Designing a minibinder against the putative mRNA interferase YoeB

Target sequence: MSLYNLKFTKKSFKDFQKLKSEKLDNKARKLWTELKNNPRPISSEKLVGNLKGCYSLRINIKHRLIYEIFEDEKIVLIISLSGHYE

Starting binder sequence: NSSLSRETMEQIVDAFLDFLVEVFEELLNNGGSDAAIDRVLSYVYAADDNIDRISDEELEALIQQSEGFVTSPRLRRAYERLLRRYREILAAA

Folding the sequences together gives this model.
Amino acid sequence: MSLYNLKFTKKSFKDFQKLKSEKLDNKARKLWTELKNNPRPISSEKLVGNLKGCYSLRINIKHRLIYEIFEDEKIVLIISLSGHYE
Amino acid sequence: NSSLSRETMEQIVDAFLDFLVEVFEELLNNGGSDAAIDRVLSYVYAADDNIDRISDEELEALIQQSEGFVTSPRLRRAYERLLRRYREILAAA
């Protein structure tokens, strides 16, 4: 029994396709595999403002994995893998 | 060269993406291979990335071929939802 199941938005699904063309897919897979076992790793940043309730993990200098945790359902929703952050 | 409007083609591709996301989720949560994931992504490339060039017949063929991803009752229901939405979009076009 896995601890958490991953869910994806259409955006994050299409973002993964882009990351794969940039050869960053293994990095993304490593990050979300860790989230299945521990949705709040020490490197995760809790977001504020309009992303309050979401978390961020860095993929590289340009890209972040943005996600939300649904504790009761044991779901980690991957919202974005390639974000314009302002 | 599509006989359907661009808006109609976009609606169909959007419904198809909903199904492909469910296939992707099932693969990642149940230990699917990299090759299986690459195959799912090839359908995104063929439909969504290729939307300016894909014909009505080609898109229908991709949807029919994607039944091959149905390996569980959950995915069967997802595929049936895709087919229902596809027919509804065509009927409204």
């Amino acid at each position: 029994m896995s601890l958490y199941n991953l869910k994806f938005t259409k955006k994050s699904f299409k973002d993964f396709q882009k990351l794969k063309s940039e050869k960053l897919d293994n990095k993304a897979r490593k990050l979300w595999t860790e989230l299945k076992n521990n949705p709040r790793p020490i490197s995760s940043e809790k977001l504020v403002g309009n992303l309050k309730g979401c978390y961020s993990l860095r993929i590289n200098i340009k890209h972040r994995l943005i996600y939300e945790i649904f504790e009761d359902e044991k779901i980690v929703l991957i919202i974005s893998l390639s974000g314009h952050y302002e | 060269n599509s006989s359907l409007s661009r808006e109609t083609m976009e609606q169909i591709v959007d419904a198809f993406l909903d199904f492909l996301v469910e296939v992707f989720e099932e693969l990642l949560n149940n230990g699917g291979s990299d090759a299986a994931i690459d195959r799912v992504l090839s359908y995104v490339y063929a439909a969504d990335d290729n939307i300016d060039r894909i014909s009505d017949e080609e898109l229908e063929a991709l949807i029919q071929q994607s039944e091959g991803f149905v390996t569980s009752p959950r995915l069967r229901r997802a595929y049936e939802r895709l087919l229902r939405r596809y027919r509804e979009i065509l009927a409204a076009a």

Every structure and outcome here comes from computation, and none from measured binding.

What does V21A+Y45L do to the starting binder? V21, in helix 1, rests against the target's F8, K10 and F13, while Y45, in helix 2, grazes the target's Q17. The mutant is predicted to bind much more weakly. L45 leans on Q17, but A21 reaches only F13, so alanine is probably too small. The starting binder remains the working design.

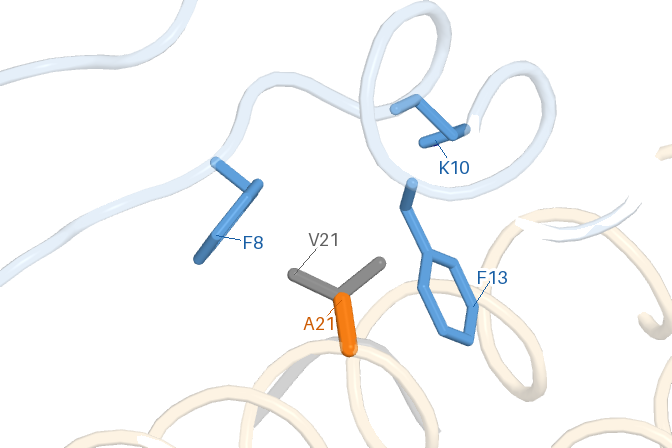
V21A beside target F8, K10 and F13, with the old side chain gray, the new one orange and target residues blue. Throughout, dashed lines are the polar contacts of just the one model drawn; some don't hold up in repeat predictions, and the text doesn't count them.

How does L20I+N29V fare? L20 touches the target's F13, and N29 lies against the target's N5 and L6, hydrogen-bonding to the L6 backbone. Predicted binding is far weaker. I20 still meets F13, but V29 has no steady partner. Valine's side chain cannot hydrogen-bond, which may explain part of the drop.

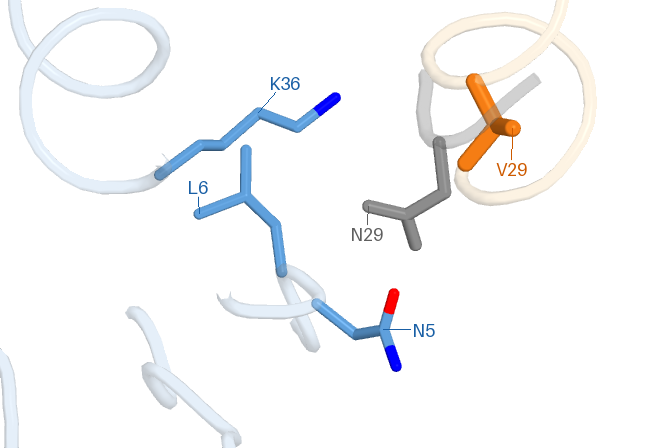
N29V with target N5, L6 and K36.

What happens with F24V+D49Y? F24 nestles among the target's F8, F13, F16 and W32, and D49 hydrogen-bonds to the target's Q17. The pair is predicted to weaken binding greatly. V24 keeps only F13, and Y49 makes no lasting contact. A small valine probably cannot fill the aromatic patch as a ring does.

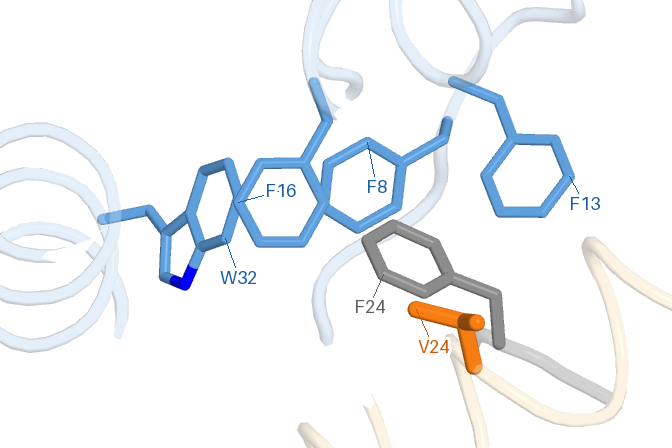
F24V with target F8, F13, F16 and W32.

And V21F+V40F? Both valines touch the target's F13, with V21 also meeting F8 and K10. This mutant is expected to be a much weaker binder. F21 trades the target's K10 for T9, while F40 and the binder's L41 lose F13. The rings may be too bulky for these positions.

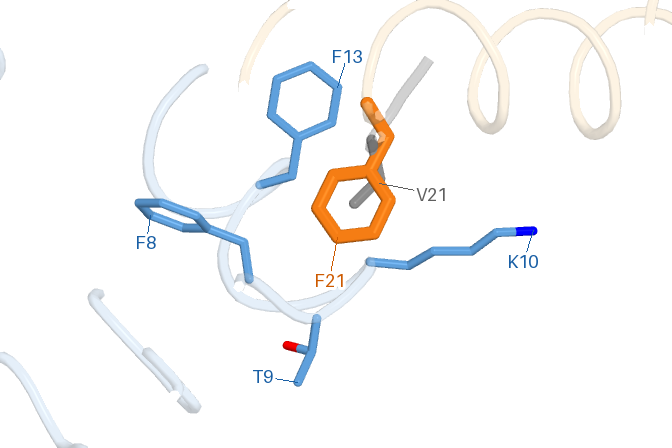
V21F with target F8, T9, K10 and F13.

Where does L20I+D34N lead? L20 sits against the target's F13, and D34 forms a salt bridge with the target's R29. Predicted binding is weaker. N34 only brushes the target's N26 and R29. I20 retains F13, but the binder's V40 loses it, as in the earlier L20I mutant, so isoleucine's branched shape may disturb nearby packing.

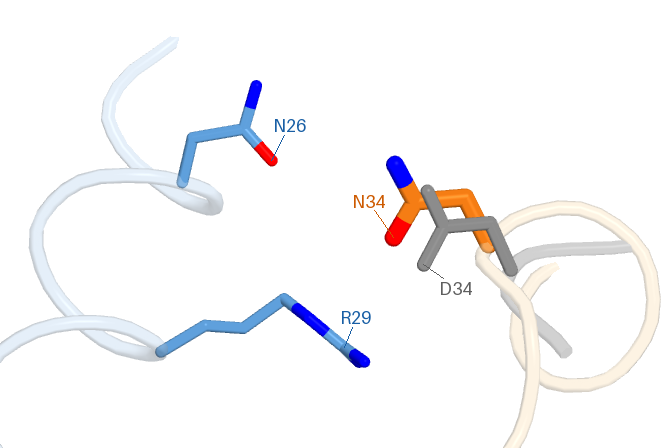
D34N with target N26 and R29.

What about D14E+D38A? D14 and D38 form salt bridges with the target's K10 and K20, respectively. These replacements are predicted to weaken binding. E14 preserves its bridge, whereas A38 hardly reaches K20, making that lost charge pair the likelier cause.

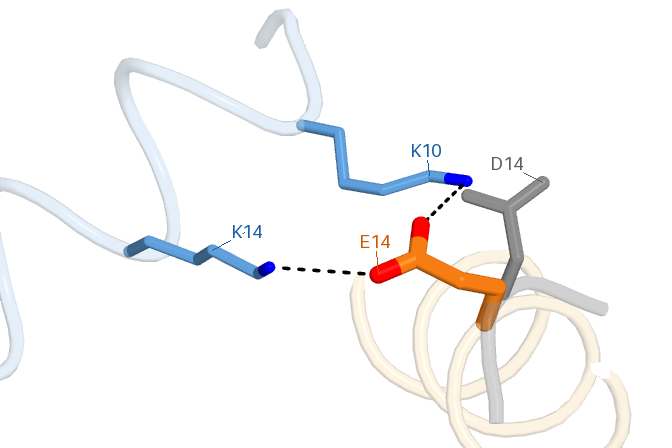
D14E with target K10 and K14.

How does the binder respond to L20R+V21T? Both original residues touch the target's F13, and V21 also contacts F8 and K10. The mutant is expected to bind far more weakly. Its modelled placement is too uncertain to read contacts from, though charged and polar groups plausibly suit this hydrophobic surface poorly.

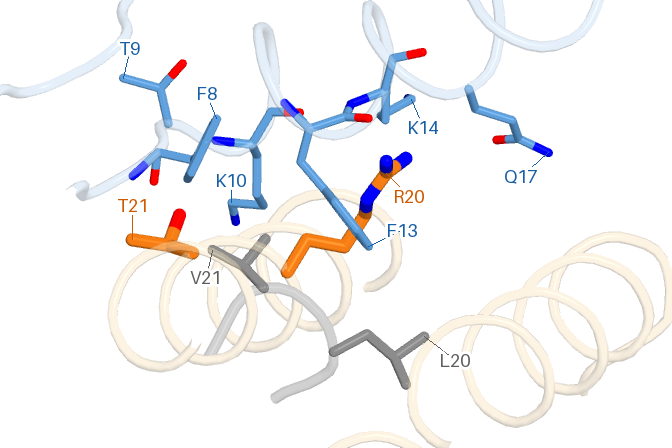
V21T and L20R, laid onto the earlier design's pose, with target F8, K10 and F13 among the residues drawn.

What comes of D18E+E25F? D18 forms a salt bridge with the target's K10. E25 forms another with the target's K7 and hydrogen-bonds to the F8 backbone. Predicted binding weakens sharply. E18 keeps its bridge, while F25 lies along the target's L6, K7 and F8 without polar bonds. The ring may fit this strand poorly, though the longer E18 could also contribute.

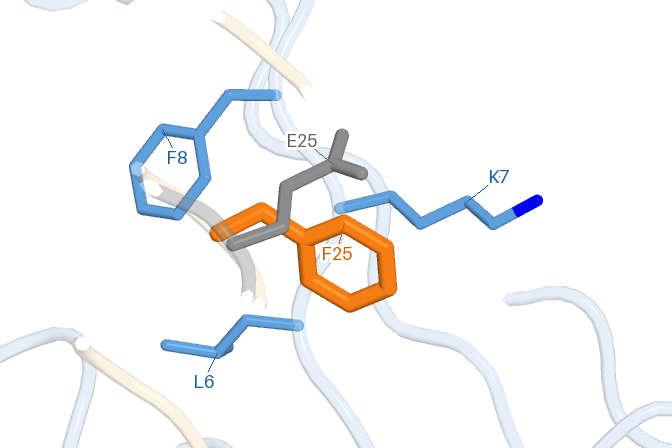
E25F with target L6, K7 and F8.

What if the pair is D18E+V21F? D18 pairs with the target's K10, and V21 touches that lysine as well as F8 and F13. A much weaker binder is predicted. No reliable bound arrangement emerges, so contacts cannot explain it. Each replacement has already appeared in a mutant with much weaker predicted binding, and either could be responsible.

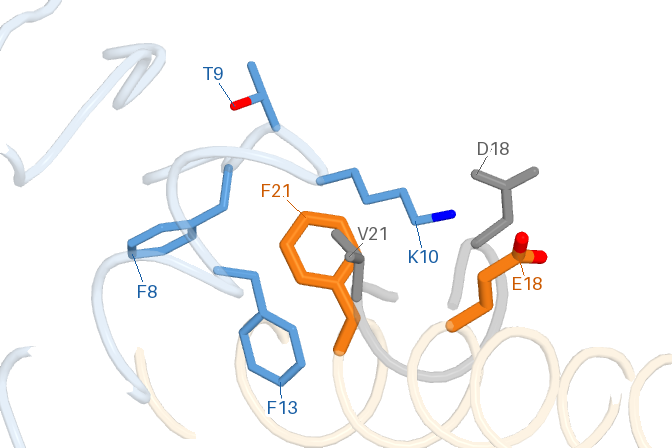
V21F and D18E with target F8, T9, K10 and F13.

How does D14K+V40Q compare? D14 has its salt bridge to the target's K10, and V40 contacts the target's F13. The mutant is predicted to bind far more weakly. K14 on the binder scarcely touches K10, and Q40 stays against F13. Likely costs are a positive charge facing a lysine and a polar amide beside an aromatic ring.

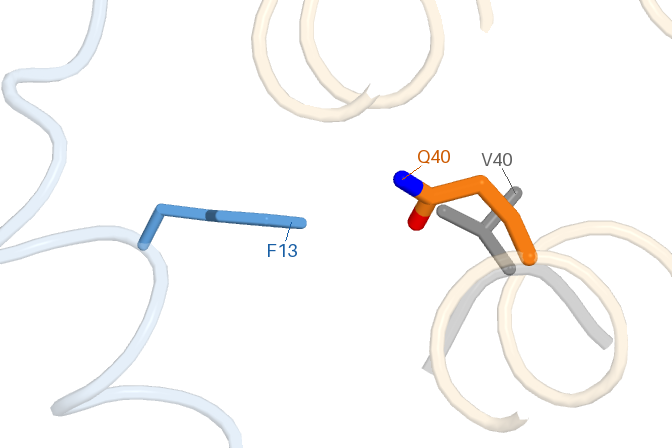
V40Q with target F13.

What is the effect of D34Y+D49N? D34 pairs with the target's R29, and D49 hydrogen-bonds to the target's Q17. Predicted binding is about the same, and the working design stays. Y34 rests against R29 and N49 keeps the hydrogen bond, suggesting that neither position requires a negative charge.

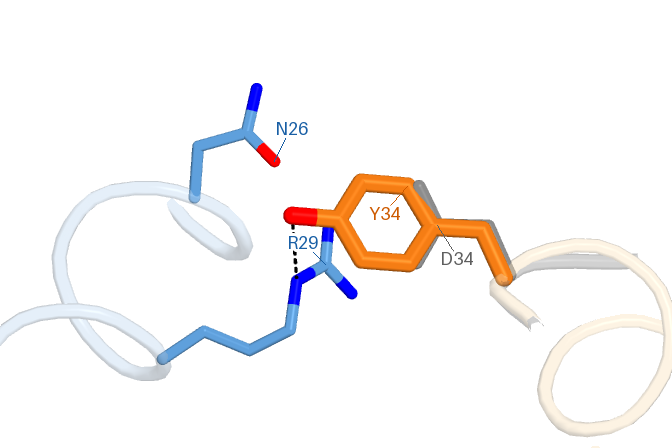
D34Y with target N26 and R29.

What does D14F+R74H bring? D14 bridges to the target's K10, while R74, in helix 4, sits near the similarly charged K7 of the target. Little change in binding is predicted, and the pair is not kept. F14 lies against K10, H74 has no steady contact, and the binder's D49 gains a salt bridge with the target's K14. These changes may offset the lost bridge.

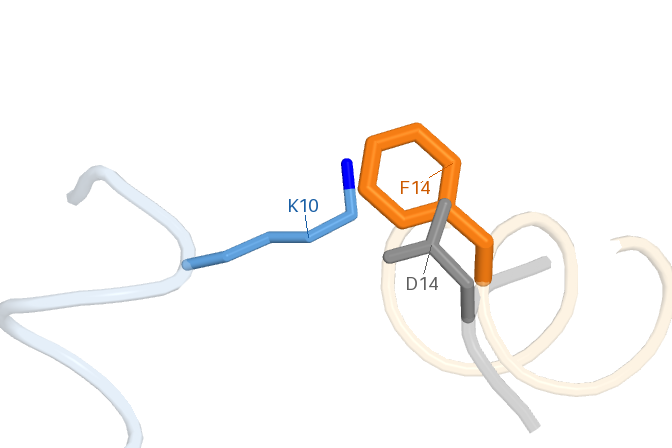
D14F with target K10.

How does D34E+L41S turn out? D34 pairs with the target's R29, and L41, in helix 2, touches the target's F13, F16 and K20. The mutant is predicted to strengthen binding and becomes the working design. S41 hydrogen-bonds to the target's Q17 and still meets K20. E34 leaves R29 and sits near the target's negatively charged D25. The new hydrogen bond may help, but the contacts do not fully explain the gain.

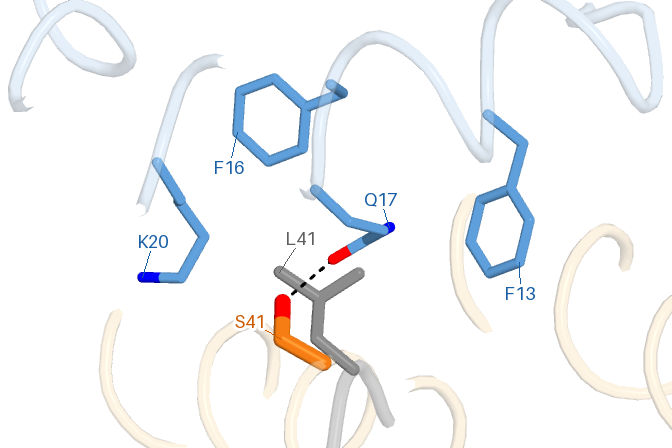
L41S with target F13, F16, Q17 and K20.

What does L20E+S41Q do to this working design? L20 touches the target's F13, while S41 engages the target's Q17 and K20. Predicted binding is much weaker. E20 stays against F13, Q41 finds no steady partner, and the binder's Y45 loses a hydrogen bond to the Q17 backbone. Both the charge on a hydrophobic surface and the lost bonds are plausible causes.

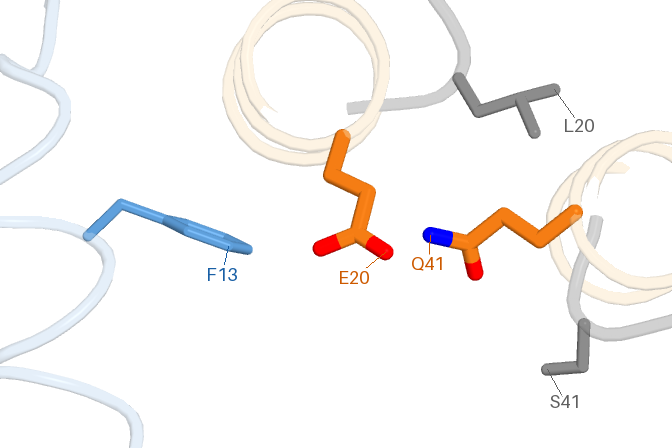
S41Q and L20E with target F13, the old binder laid onto the new pose.

What follows from L17F+D18Q? L17 lies against the target's K10 and K14, and D18 forms a salt bridge with K10. A far weaker binder is expected. F17 retains only K14, while Q18 touches K10 without a charge to pair with it. Loosening the hold on that lysine probably matters.

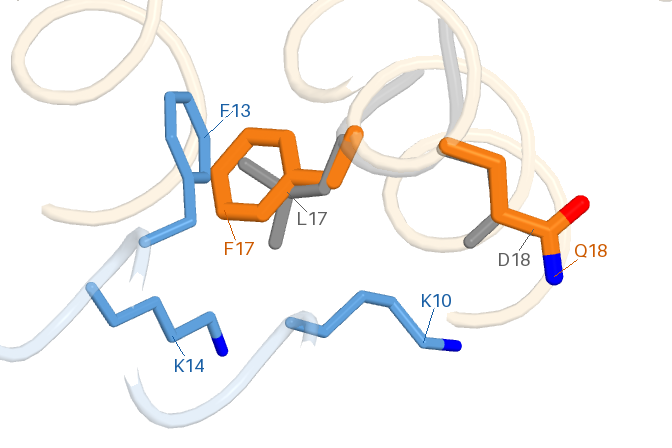
L17F and D18Q with target K10, F13 and K14.

And V21I+E25T? V21 now contacts the target's F8 and F13, while E25 touches the target's K7 and hydrogen-bonds to the F8 backbone. Predicted binding is essentially unchanged, so the working design stands. I21 meets K10 and F13, T25 only skims the strand, and the binder's I37 gains the target's F16. Isoleucine seems close enough to valine, and E25's hydrogen bond appears dispensable here.

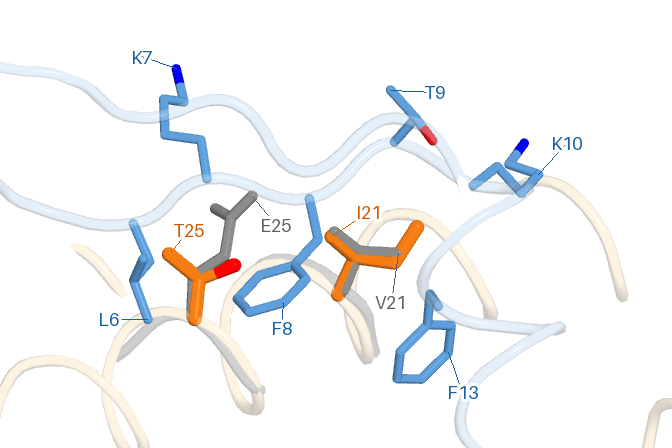
V21I and E25T with target L6, K7, F8, T9, K10 and F13.

What happens with S41Y+Q64R? S41 hydrogen-bonds to the target's Q17 and touches K20, while Q64, in helix 3, has no steady target contact. The mutant is expected to be a stronger binder and becomes the working design. Y41 spreads across the target's F13, F16, Q17 and K20 and hydrogen-bonds to the F13 backbone. The binder's D49 gains bonds to the target's K14 and Q17, though Y45 loses its backbone hydrogen bond. R64 makes no steady contact, so tyrosine's combination of ring and hydroxyl is the likelier, though unisolated, cause.

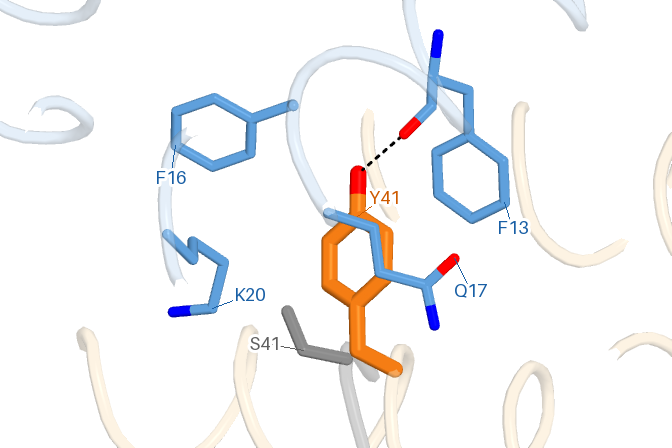
S41Y with target F13, F16, Q17 and K20.

This last design is the best overall. It carries D34E+L41Y+Q64R relative to the start, and its predicted binding is much stronger, with a confidently modelled interface.

Final binder sequence: NSSLSRETMEQIVDAFLDFLVEVFEELLNNGGSEAAIDRVYSYVYAADDNIDRISDEELEALIRQSEGFVTSPRLRRAYERLLRRYREILAAA

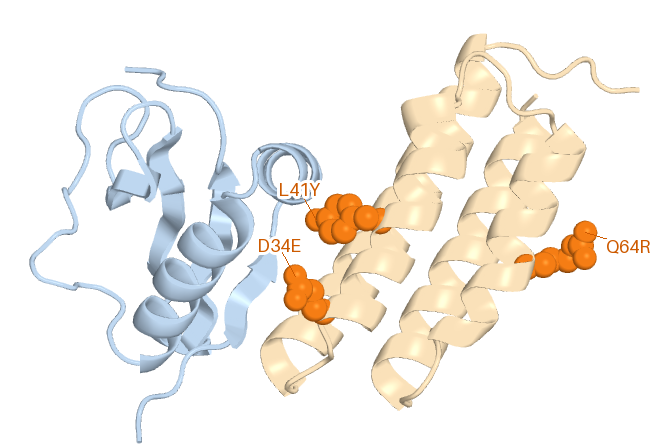
The final complex, with the target pale blue, the binder pale orange and side chains that differ from the start as orange spheres.

The predictions favor a well-fitted hydrophobic cover for the target's F8, F13, F16 and W32. On the binder, that means a ring at 24, leucines at 20 and 28, valine or isoleucine at 21, and valine at 40. At 41 they favor tyrosine, which offers both broad contact and a hydrogen bond. Around this center, they favor keeping L17 and D18 against the target's K10, D38 paired with the target's K20, and N29 bonded to the target's L6 backbone. Binder position 34 is more permissive, 14 tolerates phenylalanine, 25 threonine and 49 asparagine.

The predictions argue against shrinking 21 or 24, putting rings at 21, 25 or 40, placing charged or polar side chains at 20, 21 or 40, and facing the target's K10 with another lysine. Because every mutant pairs replacements, these preferences for single positions remain inferences.